# Binder mutations against a Myxococcota HEAT repeat protein

The target is a HEAT repeat domain-containing protein from Myxococcota.

Target sequence: MGLKELFGFGGGGGGRKTKVDRLTKRVTNQYAQSPDRYAAMEDLIKLGAETWEKALKLPEGSEERKALETKAEDCYIALLKRFSMVASKTIEDEEEKGWLYRRLTAIGKPMLSPIRRYVVDAEGIAWSLRIVEDVAGEAEEWEILDVLLEAHPPGYERDNRAKRQMLMHLKEIDDPRVRDLLASYLGDPEEDIRFFCTEALIENAEPESLEPLIAHLASGEESLRLRRRILDGFADLGWDLSAHAAAVRQNLDEDHSFDGAKVHRT

Starting binder: MRDYYAYVSSFYLYFLLDGDDVKEELLSEFGEAYDPYTDEWLLDSEEELEEFIDFLRRNFGLDEYEVKRLRRHVERRRKKYDRRRR

This is the structural model for those sequences.
């Protein structure tokens, strides 16, 4: 079977959909019958696996191998799109996503490259991150996190779903990079993002979080609940804020006091 | 300060459920547990926590992975209140 057959083909003037395109439509059809979606997902898993095995038989770096690798990844990306669709029947939707997650996790590390491509512009990434957590080593996980961090920096986004899911995942990682990354979102225009990262930093309780939290409070945070959350965190942790006394005094609320070193609840 | 079995942040649930605000439906079933000052659900027992989680599973599709994260949230938040009692 030649490369043209694997990537689809240039038909006559009418254009033609590839096998992957047809299967993707069936997988993502919210009104199709559940058995039809399962059959399409099974076909994509098989096609991806077969294509990958063919690629491995070719010289590394060859154009033919690269084309087959891309095709195999396209199969897996088509499967990842199932997670973004909500089937019309809730029980079927949940069962299908759980089944797919287990099948993709069983594929293992070959899922990491298609996930890296998929998450660049995906609206939802929670299921992709669950797979990464199960199959990736530290370096591989951080390659994908770096892609996400570049796609979702501090700043305005029309839809914050992927950014929220990224931060939720990042919070759970035991790595020294996490503190500074979470702190970089303290200035995000979305209050929900700032609040989540504030909570995460306080829960981590690392002394190095003192500086970014007081700097952010003093910068003029407009959210009353977030200002209160920072002050509560200072009180709970008993941090020595004497080096920031003026900033603390200027930003107290009626539920907190400052003794020159520590914040207290009144 | 009253000691509860579990403390669940409404904001954390919002984040966990992809930005869906579940507070209105939770208030209809668990309104007596809600503290509007802290925006938390104050649960008196393991049984009440399990009922709370089961409600989220049935009505909002909370899966096993999300349940695991919610239980860790409960664990971490209890440490916050343990520190306050010192």
């Amino acid at each position: 079977m030649g490369l043209k057959e694997l990537f689809g083909f240039g038909g006559g003037g009418g254009g033609r959909k590839t096998k992957v395109d047809r299967l993707t439509k069936r997988v993502t059809n919210q009104y199709a019958q559940s058995p039809d979606r399962y059959a399409a997902m099974e076909d994509l898993i098989k096609l991806g696996a077969e294509t990958w095995e063919k690629a491995l038989k070719l010289p590394e770096g060859s154009e033919e191998r690269k084309a087959l690798e891309t095709k195999a990844e396209d199969c897996y990306i088509a499967l990842l799109k199932r997670f973004s669709m909500v089937a019309s029947k809730t029980i079927e939707d949940e069962e299908e996503k759980g089944w797919l997650y287990r099948r993709l996790t069983a594929i293992g590390k070959p899922m990491l490259s298609p996930i890296r491509r998929y998450v660049v512009d995906a609206e939802g990434i929670a299921w992709s991150l669950r797979i990464v957590e199960d199959v990736a080593g530290e370096a591989e996980e951080w390659e994908i996190l770096d892609v996400l961090l570049e796609a979702h920096p501090p700043g305005y986004e029309r839809d914050n779903r992927a950014k929220r899911q990224m931060l939720m995942h990042l919070k759970e990682i035991d790595d020294p990079r996490v503190r500074d990354l979470l702190a970089s979102y303290l200035g995000d225009p979305e209050e929900d993002i700032r609040f989540f990262c504030t909570e995460a930093l306080i829960e981590n309780a690392e002394p190095e979080s003192l500086e970014p939290l007081i700097a952010h409070l003093a910068s003029g945070e407009e959210s009353l609940r977030l200002r209160r959350r920072i002050l509560d965190g200072f009180a709970d942790l008993g941090w020595d804020l004497s080096a920031h006394a003026a900033a603390v005094r200027q930003n107290l609320d009626e539920d907190h006091s400052f003794d020159g070193a520590k914040v207290h609840r009144t | 300060m009253r000691d509860y079995y579990a403390y669940v942040s409404s904001f954390y649930l919002y984040f966990l459920l992809d930005g869906d605000d579940v507070k209105e439906e939770l208030l209809s079933e668990f309104g007596e547990a809600y503290d509007p000052y802290t925006d938390e659900w104050l649960l008196d027992s393991e049984e009440e926590l399990e009922e709370f989680i089961d409600f989220l599973r049935r009505n909002f599709g909370l899966d096993e992975y999300e349940v695991k994260r919610l239980r860790r949230h409960v664990e971490r938040r209890r440490k916050k209140y343990d520190r306050r009692r010192r």

All structures and effects described here come from computed predictions of the interface, not from measurements.

## The binder's first helix and nearby positions

The first variant puts tyrosine in place of both Phe15 and Arg69 of the binder, and it underperforms the starting design in silico by a wide margin. Phe15, on helix 1, originally sits against the target's Arg164, Met168, Asp192, Ile193 and Phe196, while Arg69 reaches Met168 from helix 4. The variant has no reliably predicted binding mode. An added hydroxyl may be awkward in the partly nonpolar site around position 15, but the two mutations cannot be judged separately.

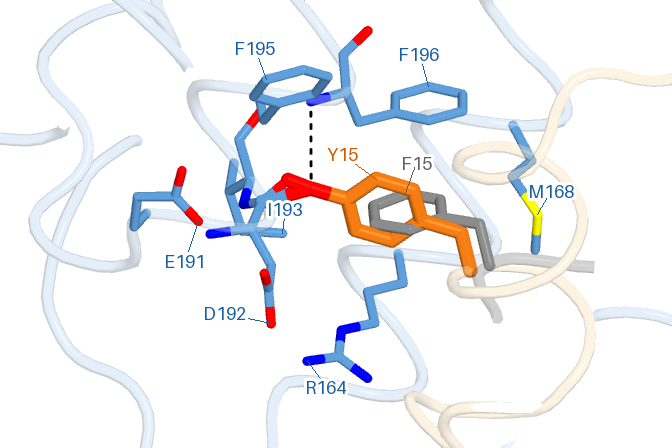
Tyrosine (orange) in place of Phe15 (gray), with target residues in blue, including Arg164, Met168, Ile193 and Phe196. Each close-up shows one of several predicted models, with close polar atoms joined by dashes; only those that persist from model to model count as bonds in the text.

Valine in place of Phe15, on its own, also falls far short in silico. Again the binder cannot be placed with confidence. Valine is hydrophobic but much shorter, which suggests that this particular background depends on the ring's reach. The starting design remains the incumbent, the best so far.

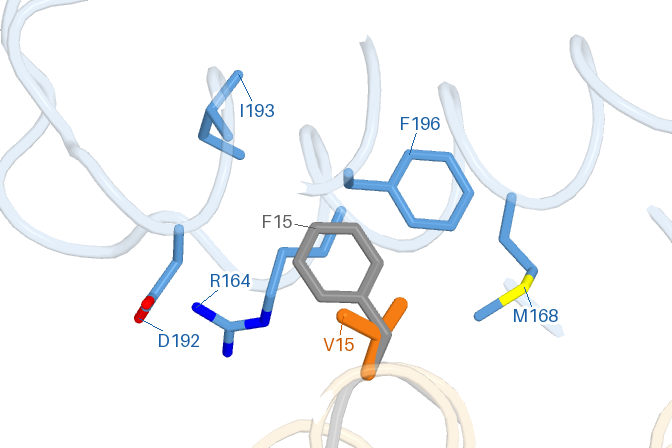
Valine in place of Phe15, laid onto the earlier design's pose, with target Arg164, Met168, Asp192, Ile193 and Phe196.

With methionine in place of Gly19, the binder performs about the same in silico. This loop glycine only grazes target Arg164, and methionine finds no lasting partner. Elsewhere, binder Tyr12 meets target Phe196 and binder Lys68 pairs with target Glu133, while binder Asp18 loses a backbone hydrogen bond to Arg164. The mutation is not kept.

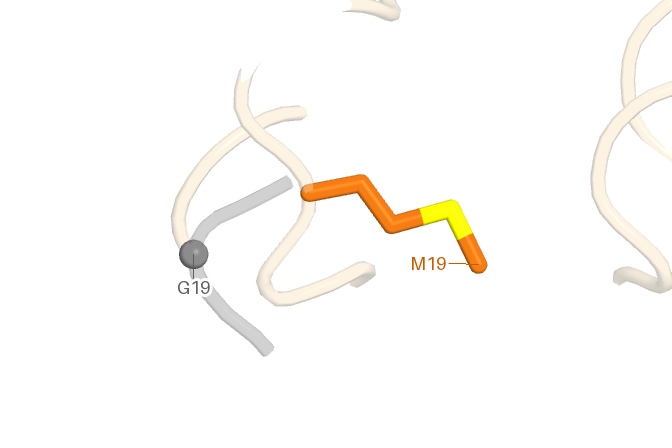
Methionine in place of Gly19, with the old binder laid onto the new pose and no target residue close enough to draw.

Glutamate in place of Phe11 strongly outperforms the incumbent in silico and is carried forward. The helix 1 phenylalanine lies against target Asp192, Phe195, Phe196 and Arg225. Glutamate still touches Asp192 and Phe195 and forms a salt bridge with Arg225, though it brings a negative charge near that of Asp192.

Other contacts shift too. Binder Ser9 gains a hydrogen bond to target Glu199, and binder Asp39 a salt bridge to Arg225. Binder Tyr14 settles against target Arg164 and loses its hydrogen bond to Asp192, while binder Arg69 leaves target Met168. The gain could reflect the new polar contacts, relief from a bulky ring, or both.

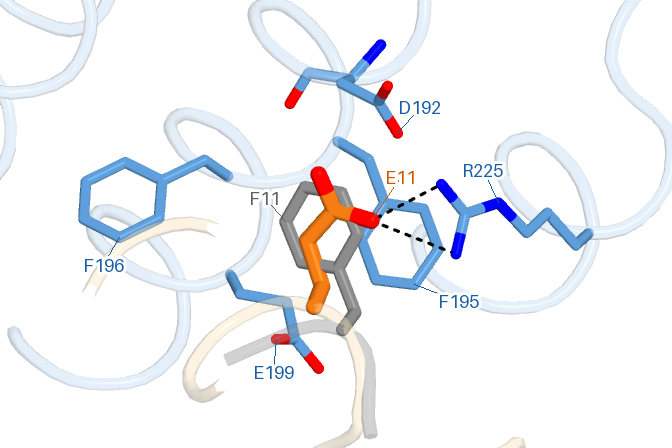
Glutamate in place of Phe11, among target Asp192, Phe195, Phe196, Glu199 and Arg225.

Next comes tryptophan in place of Tyr14, which underperforms the new incumbent badly in silico. The tyrosine rests against target Arg164 and Asp192, and the larger indole may not fit beside them. That is only an inference, since the variant yields no dependable complex to inspect.

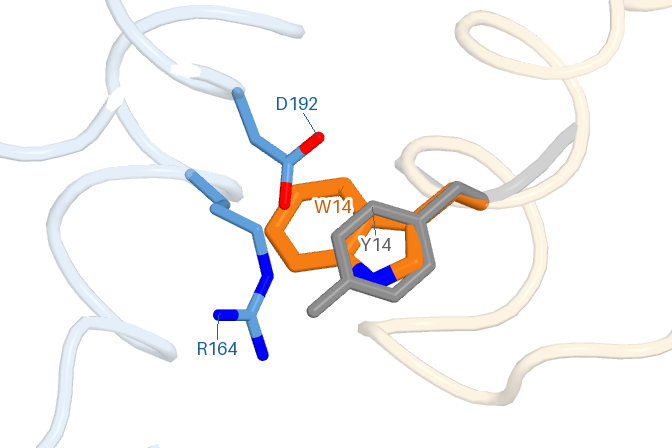
Tryptophan in place of Tyr14, laid onto the earlier design's pose, with target Arg164 and Asp192.

A variant with isoleucine in place of Glu11 and serine in place of Gly19 outperforms the incumbent in silico, and both mutations are kept. Isoleucine gives up the salt bridge but contacts target Asp192, Phe195, Phe196 and Arg225, without repelling Asp192. Serine makes no stable contact, where glycine brushed target Arg164. Binder Arg77 now touches target Glu203, and binder Lys80 pairs with target Asp236. Meanwhile, binder Tyr14 leaves Asp192, and binder Asp18 loses its hydrogen bond to target Gln165.

A compact aliphatic side chain plausibly suits the two target phenylalanines, although no variant separates its effect from the serine's.

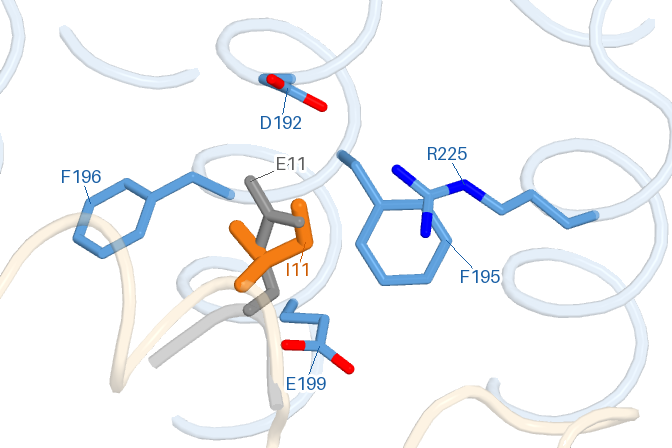
Isoleucine in place of Glu11, among target Asp192, Phe195, Phe196, Glu199 and Arg225.

## The loop at position 38 and the two contact helices

Arginine in place of Thr38 leaves performance in silico essentially unchanged. The binder's threonine only skims target Phe195 and Asp232. Arginine forms a salt bridge with Asp232 but also approaches the positive charge of target Arg265, so attraction and repulsion may cancel. Thr38 stays.

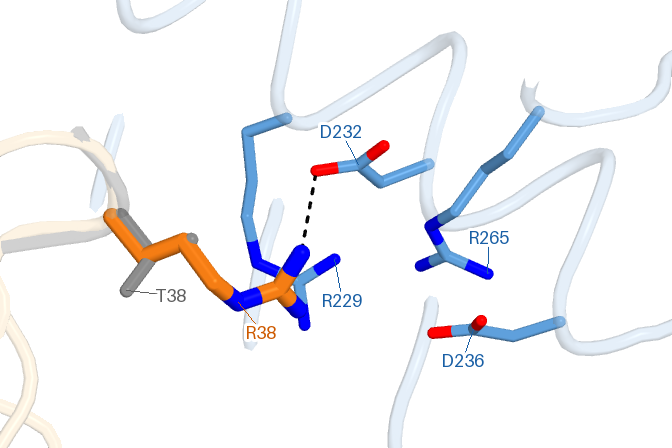
Arginine in place of Thr38, near target Arg229, Asp232, Asp236 and Arg265.

Combining serine in place of Phe15 with glycine in place of Arg76 makes the binder underperform severely in silico. In the incumbent, Phe15 covers the target patch around Ile193 and Phe196, while Arg76 pairs with target Glu172 close to target Lys171. No trustworthy arrangement emerges for the variant. Serine removes nonpolar surface, and glycine removes a charge and may loosen helix 4, so either or both could be responsible.

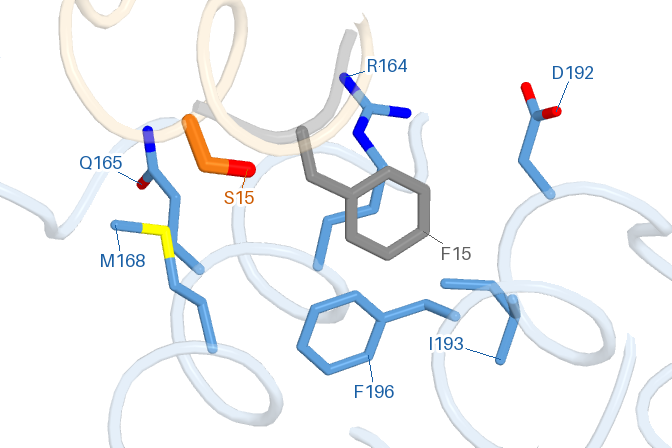
Serine in place of Phe15, with target residues including Arg164, Met168, Ile193 and Phe196.

Tyrosine in place of Lys80 outperforms the incumbent in silico and is retained. The helix 4 lysine forms a salt bridge with target Asp236 but sits near the like charge of target Arg229. Tyrosine hydrogen-bonds to Asp236 and lies against both that residue and target Ile202 and Leu237. It probably helps by keeping a polar link while adding hydrophobic contact and removing repulsion. The gain comes even though binder Phe15 loses touch with target Met168.

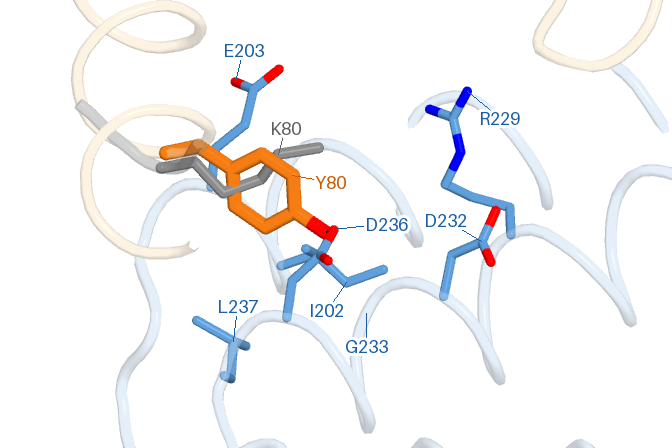
Tyrosine in place of Lys80, with target residues including Ile202, Arg229, Asp236 and Leu237.

## The first strand, helix 4 and the loop before it

With alanine in place of Ser9 and lysine in place of Arg76, the variant runs level with the incumbent in silico and is not adopted. Position 9, on the binder's first strand, loses its hydrogen bond to target Glu199. Lysine loses the salt bridge to target Glu172 and remains near target Lys171, while binder Tyr14 regains contact with target Asp192. Neither lost interaction appears essential here.

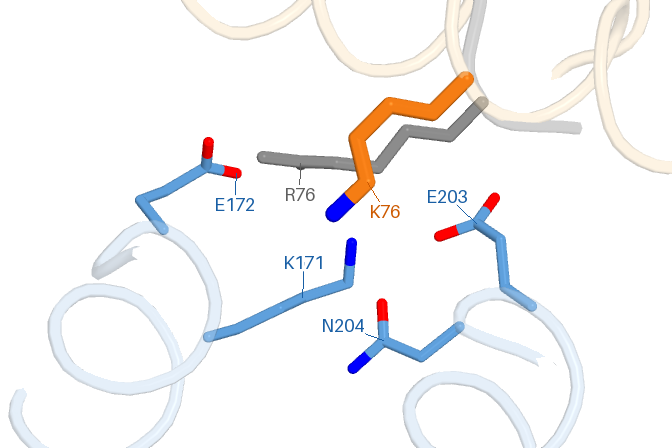
Lysine in place of Arg76, near target Lys171, Glu172, Glu203 and Asn204.

Methionine in place of Leu62 makes no appreciable difference in silico. Neither side chain engages the target consistently from this loop. Binder Tyr12 and Tyr14 pick up target Lys171 and Asp192, respectively, and binder Leu16 leaves target Met168, with no evident net benefit. Leucine stays.

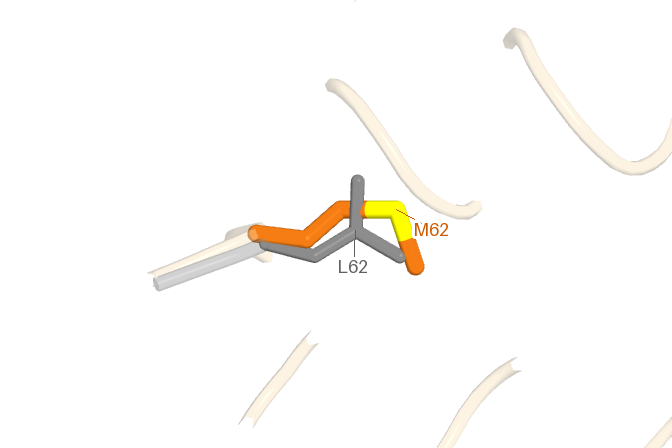
Methionine in place of Leu62, with no target residue near enough to be shown.

Aspartate in place of Ser9 roughly ties with the incumbent in silico. The hydrogen bond to target Glu199 gives way to two neighbouring negative charges, and binder Arg77 no longer rests against target Glu203. Both changes look unfavorable, so the contacts do not explain the tie. Ser9 is kept.

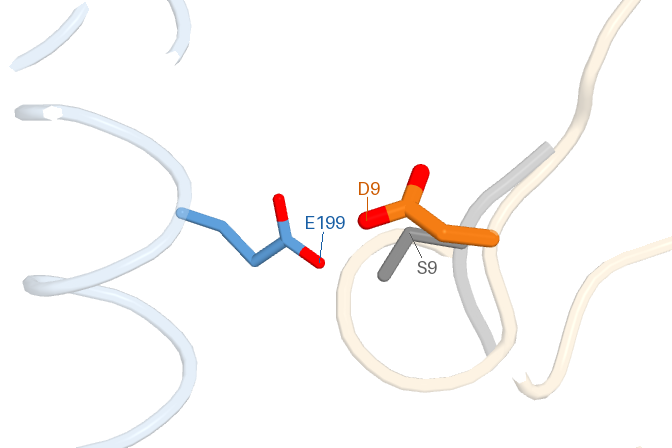
Aspartate in place of Ser9, beside target Glu199.

A charge reversal, glutamate in place of Arg84, neither outperforms nor underperforms in silico. Near the end of helix 4, the arginine pairs with target Asp236 but lies close to target Arg265. Glutamate still touches Asp236, now as a like charge. Each residue has an electrostatic drawback, which may be why neither is preferred, and the incumbent stands.

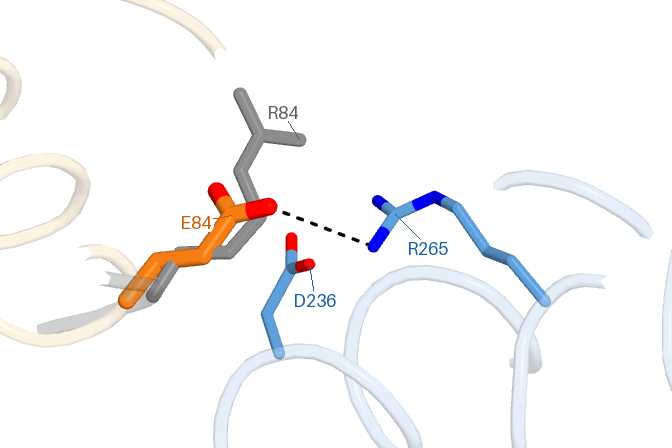
Glutamate in place of Arg84, near target Asp236 and Arg265.

## Helix 1 together with the loop at position 38

Valine in place of Phe15, together with serine in place of Thr38, performs on a par with the incumbent in silico and is not carried forward. Valine keeps contact with target Arg164 and Phe196, loses Asp192 and Ile193, and picks up Met168. Serine lacks even threonine's faint contact with target Phe195. Binder Tyr12 and Tyr14 gain contacts with target Lys171 and Asp192, respectively.

The same valine is very costly in the starting design. Perhaps the mutations kept since then support the complex well enough to tolerate a smaller residue, though a contribution from Ser38 cannot be excluded.

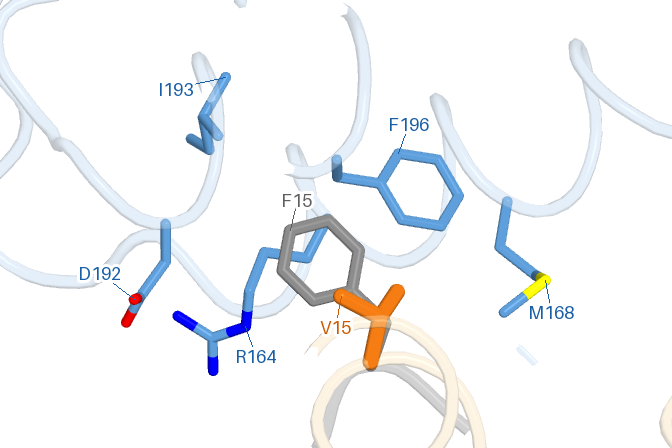
Valine in place of Phe15, with target Arg164, Met168, Asp192, Ile193 and Phe196.

## The interface as a whole

The best design overall has isoleucine in place of Phe11, serine in place of Gly19 and tyrosine in place of Lys80. It far outperforms the starting design in silico, and its interface is predicted with confidence.

Final binder: MRDYYAYVSSIYLYFLLDSDDVKEELLSEFGEAYDPYTDEWLLDSEEELEEFIDFLRRNFGLDEYEVKRLRRHVERRRKYYDRRRR

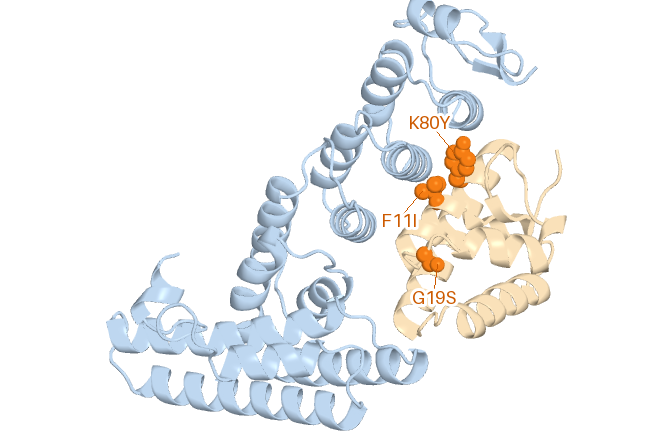
The final complex, with the target pale blue, the binder pale orange and side chains that differ from the start as orange spheres.

The predictions favor a binder whose first helix covers the target surface around Met168, Ile193, Phe195 and Phe196. At binder position 11, they prefer a nonaromatic side chain to phenylalanine: glutamate does well, and isoleucine, tested alongside Ser19, does better. Phenylalanine is the safest choice at 15, with valine tolerated only in the later background. On helix 4, they favor tyrosine at 80, which offers a ring to target Ile202 and Leu237 and a hydrogen bond to Asp236.

Modelled salt bridges surround these contacts, including binder Asp18 with target Arg161 and Arg164, binder Asp39 with target Arg225, and binder Arg77 with target Glu199 and Glu203. No variant mutates those binder residues, and changing the charge at binder positions 9, 38 or 84 has little computed effect. The predictions argue against tryptophan at 14 and, less directly because each comes with a second mutation, against tyrosine or serine at 15.